# Side-chain swaps in a nanobody against UU142

Target, the UPF0122 protein UU142 from Ureaplasma: MLNKNKRWYLIALYDIYQGLLTTKQCEYFNLHYFKDLSFSEIAELKEISKSAISDCLNKVCDQLLKYEQALLIYEKNKKRNDLYTLINDSELVKKLKDI

Starting nanobody, numbered sequentially along the chain: EVQLLESGGGEVQPGGSLRLSCAASGFKFPPLFMSWYRQAPGKQREWVSTIILFGSTLYAESVKGRFTISRDNAKNTLYLQMSSLRAEDTAVYYCAAFVMSDDDDDDDDDGLKRYWGQGTLVTVKP

All structures and outcomes here come from computed predictions, not from measurements of binding.

## F33S

What happens when the nanobody's F33, in CDR1, becomes a small polar residue?

Result: F33S is predicted to destabilize the complex. The F33 ring rests against target I11 and F34, a hydrophobic patch that S33 probably cannot cover. The mutant cannot be placed reliably on the target, so its own contacts are unknown.

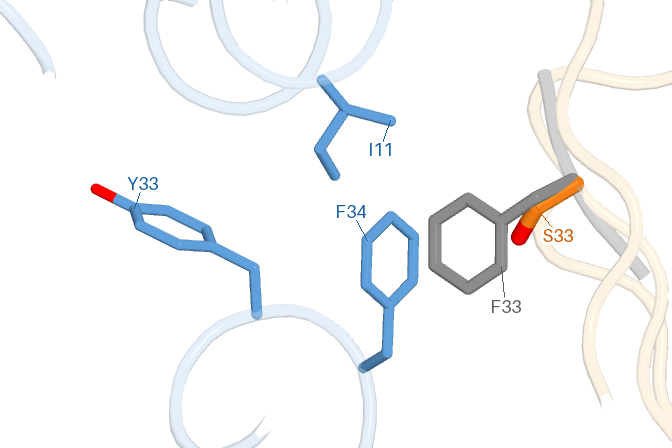
F33S near target I11, Y33 and F34, with the old side chain gray, the new one orange and target residues blue. Dashes in these pictures mark polar contacts in a single prediction; the text goes by what most predictions agree on, which may be fewer bonds.

## I52H/L112Y

How does the nanobody fare with rings at both CDR2 position 52 and CDR3 position 112?

Result: Predicted binding is greatly reduced. In the starting design, I52 lies against target D15 and F34, and L112 against target R7 and W8. The mutant gives no trustworthy model of the complex, and neither swap can be blamed alone.

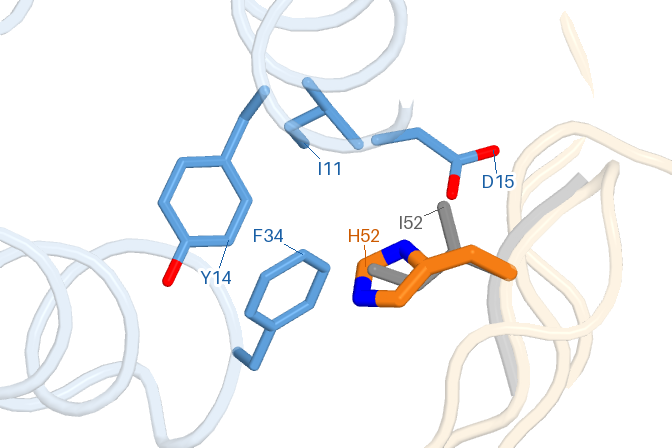
I52H laid onto the parent's pose, beside target I11, Y14, D15 and F34.

## I52L

Does it matter where the side chain at nanobody position 52 branches?

Result: I52L is predicted to bind much more tightly, and it becomes the parent sequence for the next mutant. L52 touches the same target residues, D15 and F34, but nanobody W47 now reaches F34 too, and the backbone of nanobody L53 hydrogen-bonds to D15. Moving the branch away from the backbone may let CDR2 settle more closely.

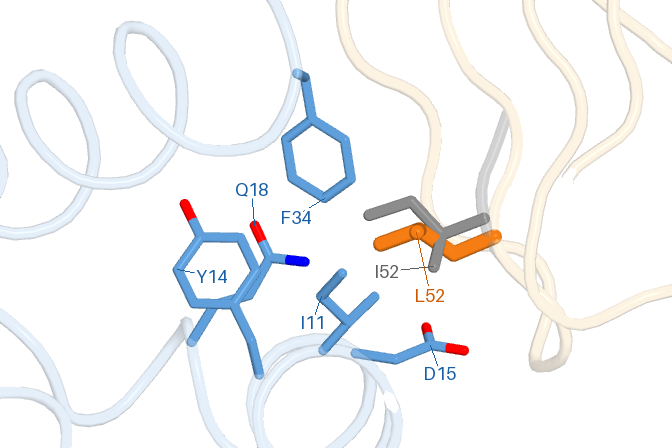
I52L among target I11, Y14, D15, Q18 and F34.

## L58D

What follows from placing a negative charge at CDR2 position 58?

Result: The calculation strongly disfavors L58D. L58 lies against target N30 and F34, whereas D58 offers only a hydrogen bond to N30. Although nanobody L52 gains contact with target Y14, W47 loses target F34 and S56 loses a hydrogen bond to target D15. A polar contact seems a poor trade for hydrophobic cover here.

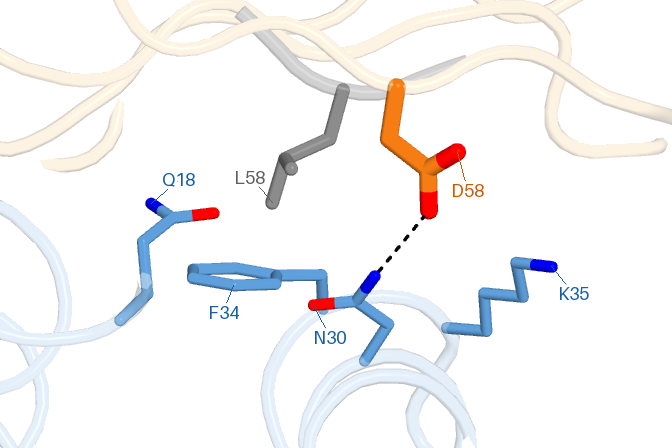
L58D with target Q18, N30, F34 and K35.

## D108S

What does removing one charge from the acidic run in CDR3 do?

Result: Predicted binding is essentially unchanged, and D108S is not carried forward. Neither D108 nor S108 holds a lasting contact with the target in this background, which probably explains the indifference.

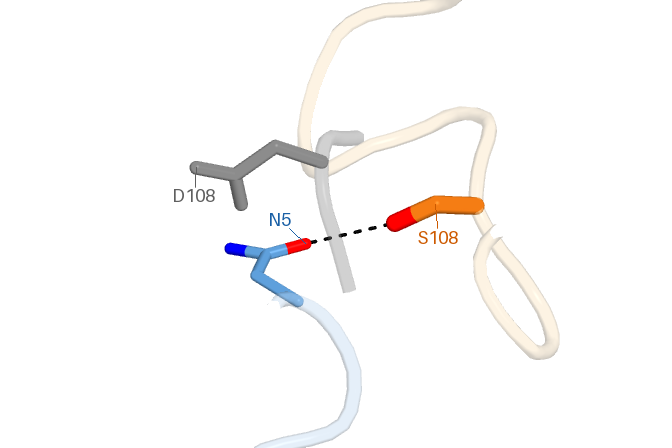
D108S near target N5, with the old binder laid onto the new pose.

## F33Y/L112Y

How does the complex respond to Y at nanobody positions 33 and 112?

Result: The pair is predicted to stabilize the complex, and both swaps join I52L in the parent sequence. Y33 keeps the ring against target I11 and F34. Where L112 only grazes target W8 and I11, Y112 presses against target R7, W8 and I11 and hydrogen-bonds to R7. Nanobody L32 loses contact with target A12. The new contacts point to Y112, but this mutant does not separate the two swaps.

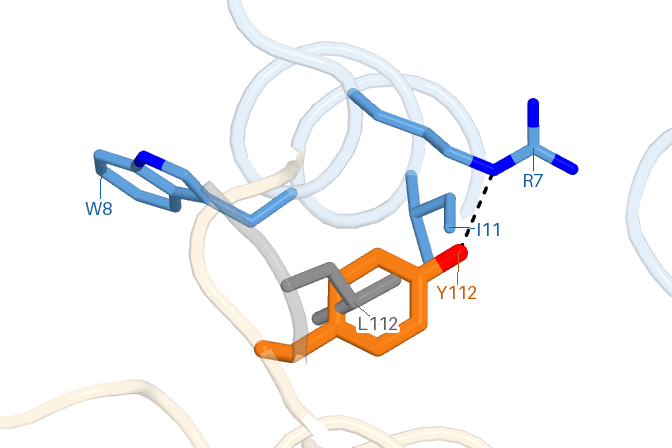
L112Y beside target R7, W8 and I11.

## D107F

What is the effect of an aromatic ring at CDR3 position 107?

Result: D107F leaves predicted binding about the same, so the parent sequence stands. D107 only brushes target K6, and F107 finds no consistent partner, so little appears to be lost or gained.

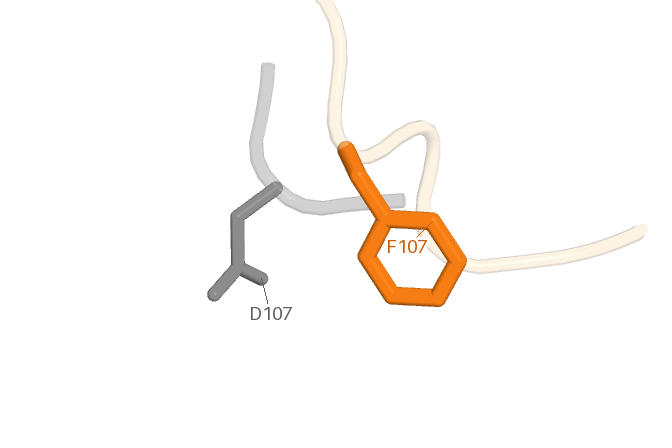
D107F, with no target residue close enough to be drawn.

## F54G

What happens when CDR2 position 54 has no side chain at all?

Result: F54G is favored by the calculation and enters the parent sequence. The ring's contacts with target D15 and I16 vanish, while the backbone hydrogen bond to D15 survives. Elsewhere, nanobody L32 regains target A12, F98 meets target W8, and D108 makes a backbone hydrogen bond to target K6, although nanobody Y37, L53 and S56 give up hydrogen bonds. A small, flexible residue may allow the whole nanobody to reseat.

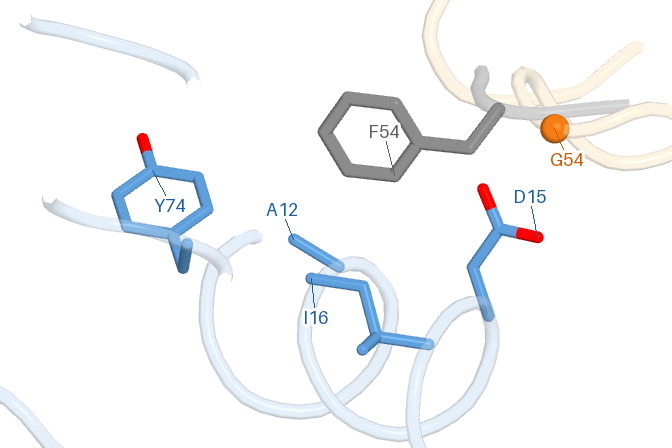
F54G with target A12, D15, I16 and Y74.

## D109F

How does trading an acid for a ring at CDR3 position 109 turn out?

Result: This mutant is predicted to bind more weakly. D109 nestles against target R7 and W8 and hydrogen-bonds to their backbone, whereas F109 makes no persistent contact. Neighboring D108 and D110 also lose hydrogen bonds to target K6 and W8, respectively, suggesting that D109 anchors this stretch of the loop.

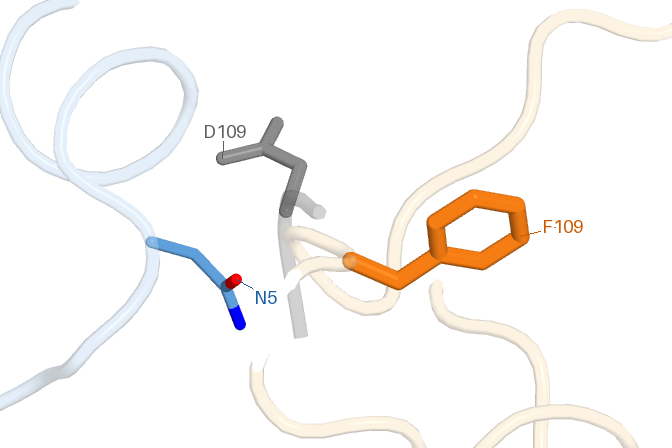
D109F near target N5, with the old binder laid onto the new pose.

## Y112L/R114P

What if CDR3 position 112 returns to L while R114 becomes P?

Result: Predicted binding is reduced. L112 still touches target W8, as Y112 does, and adds target R7. R114 forms a salt bridge with target D36, despite sitting near the like charge of target R7, while P114 engages neither. The lost bridge or a constrained backbone could be responsible, but Y112L may contribute too.

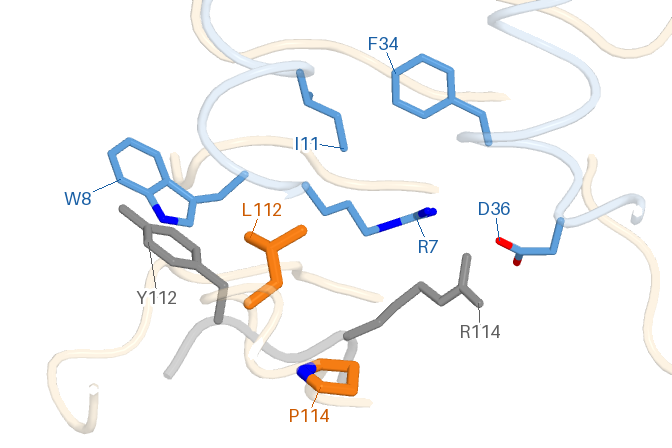
Y112L/R114P with target R7, W8, I11, F34 and D36.

## L32I

Does it matter where the side chain at CDR1 position 32 branches?

Result: L32I is predicted to destabilize the complex severely. L32 fits against target W8, I11 and A12, and I32 misses A12. CDR3 contacts also rearrange: some form, but F98 leaves target W8, and D108 and D109 lose hydrogen bonds to target K6 and R7. The site appears to select for shape as well as hydrophobicity.

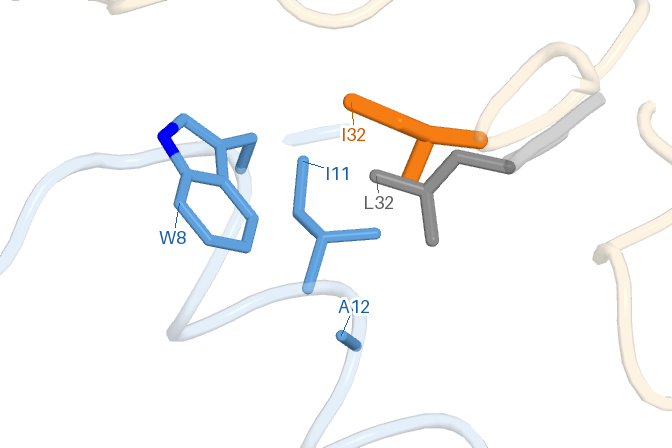
L32I beside target W8, I11 and A12.

## S56L/D110E

How do larger side chains at CDR2 position 56 and CDR3 position 110 fare together?

Result: The mutant is predicted to bind far more weakly. L56 rests on target Q18, which S56 only skims. D110 has a salt bridge to target K6 and a hydrogen bond to target W8, but E110 manages just a backbone hydrogen bond to K6, and nanobody D109 loses its bonds to the target backbone. The longer acid may displace the loop, though S56L cannot be cleared.

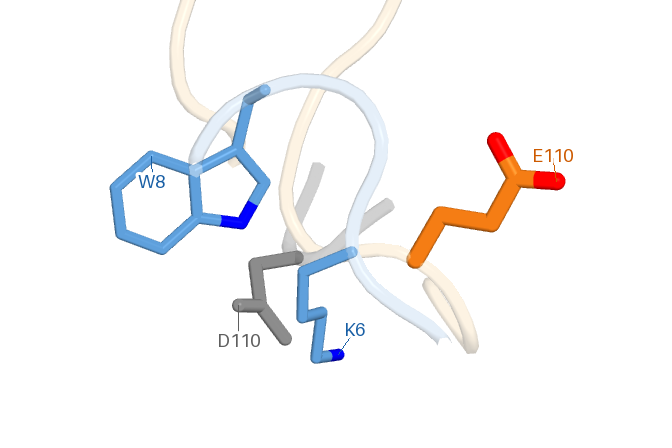
D110E with target K6 and W8.

## Y33P/L58F

What comes of removing an aromatic ring at nanobody position 33 and adding one at 58?

Result: The combination is strongly disfavored by the calculation. Y33 covers target I11 and F34, whereas P33 hardly reaches F34. F58 keeps the contact of L58 with target F34 and adds target N30. The loss at position 33 is the more visible cause, but the effects are not separated.

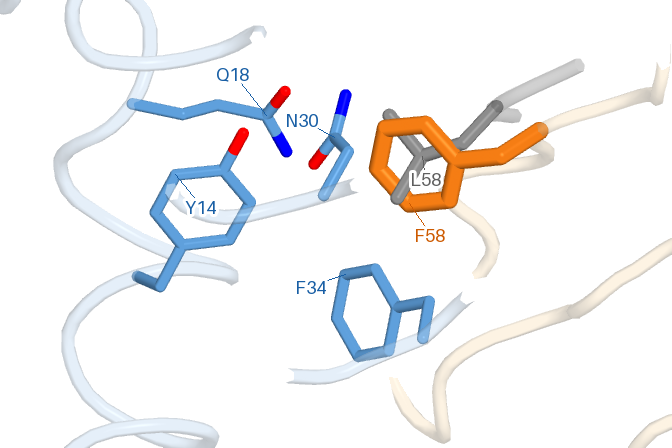
L58F among target Y14, Q18, N30 and F34.

## L53D/L58F

What if L58F is instead paired with an acid at CDR2 position 53?

Result: Predicted binding is sharply reduced. In the parent sequence, L53 lightly touches target D15 and L58 leans on target F34. Repulsion between D53 and target D15 is conceivable, but with no dependable placement of the mutant, contacts cannot explain the outcome.

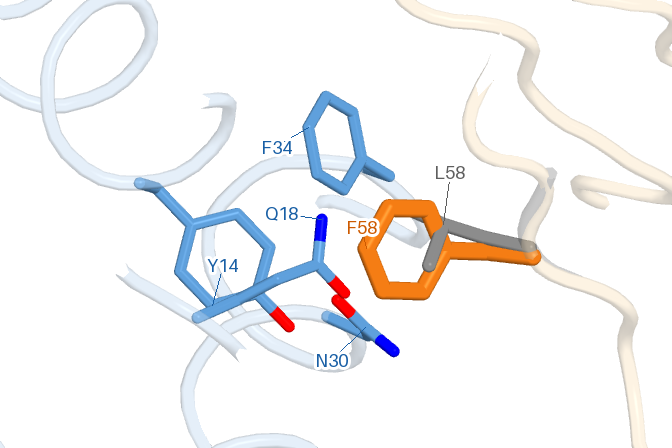
L58F laid onto the parent's pose, near target Y14, Q18, N30 and F34.

## D109S/D110E

What happens when CDR3 positions 109 and 110 change size but stay polar?

Result: The calculation disfavors this pair. D109 and D110 supply hydrogen bonds to target R7 and W8 and a salt bridge to target K6. S109 merely grazes K6 and W8, and E110 only brushes W8. Polarity alone seems insufficient, though each swap's share is unknown.

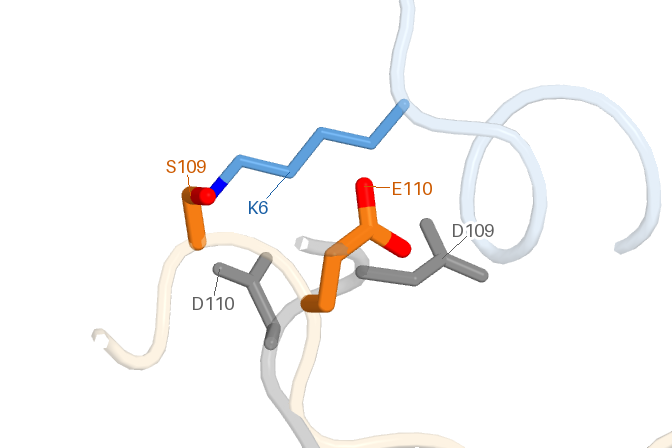
D109S/D110E near target K6, with the old binder laid onto the new pose.

## L58D/Y112L

How does an acid at nanobody position 58 combine with L at 112?

Result: The mutant is predicted to bind much more weakly. D58 again exchanges contact with target F34 for a hydrogen bond to target N30, and nanobody W47 again loses F34. L112 retains target W8 and adds target R7. Since L58D alone gives a large loss in an earlier parent sequence, it is probably the main cause.

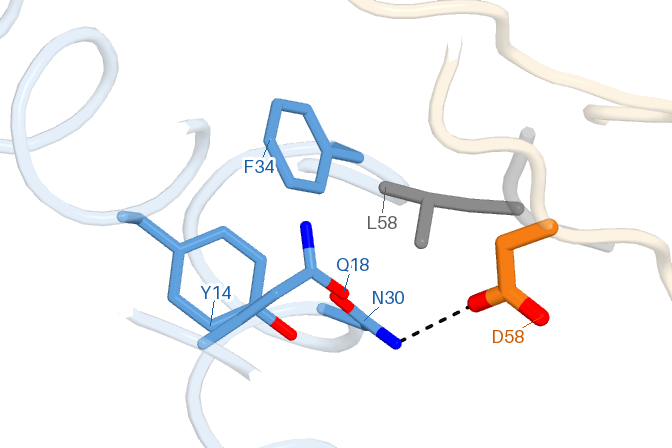
L58D with target Y14, Q18, N30 and F34.

## I52L/F33Y/L112Y/F54G

The best design overall carries these four swaps and is predicted, with a confidently modelled interface, to bind far more tightly than the start.

Final sequence: EVQLLESGGGEVQPGGSLRLSCAASGFKFPPLYMSWYRQAPGKQREWVSTILLGGSTLYAESVKGRFTISRDNAKNTLYLQMSSLRAEDTAVYYCAAFVMSDDDDDDDDDGYKRYWGQGTLVTVKP

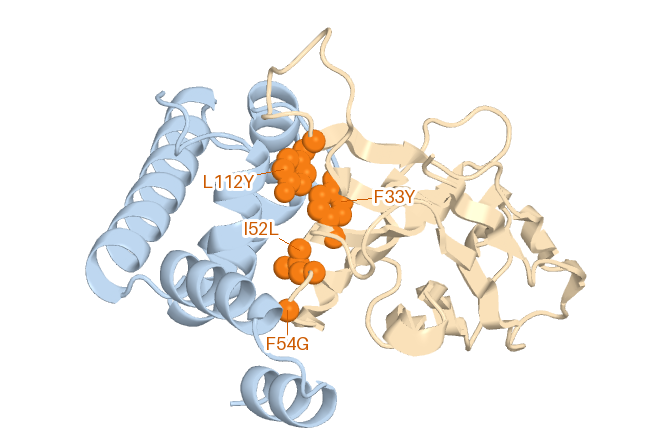
The whole final complex, with the target pale blue, the binder pale orange and side chains that differ from the start as orange spheres.

## What this target wants from a binder

The predictions favor hydrophobic cover around target F34, supplied by nanobody Y33, W47, T50, L52 and L58. Position 33 appears to suit an aromatic ring, and position 58 a nonpolar side chain. Shape matters too: L is strongly preferred to I both at 52 and at 32, which meets target W8, I11 and A12. At 54, G is favored over F and preserves the backbone hydrogen bond to target D15.

Around target K6, R7 and W8, the favored CDR3 combines the short acids D109 and D110 with the rings of F98 and Y112, while R114 pairs with target D36. The preferences at 110, 112 and 114 rest only on double mutants.

The calculations argue against S at nanobody position 33, an acid at 58, I at 32 or 52, and F at 109. Mutants containing H52, D53, L56, F58, E110, P33 or P114 are also disfavored, although none of those swaps is tested alone.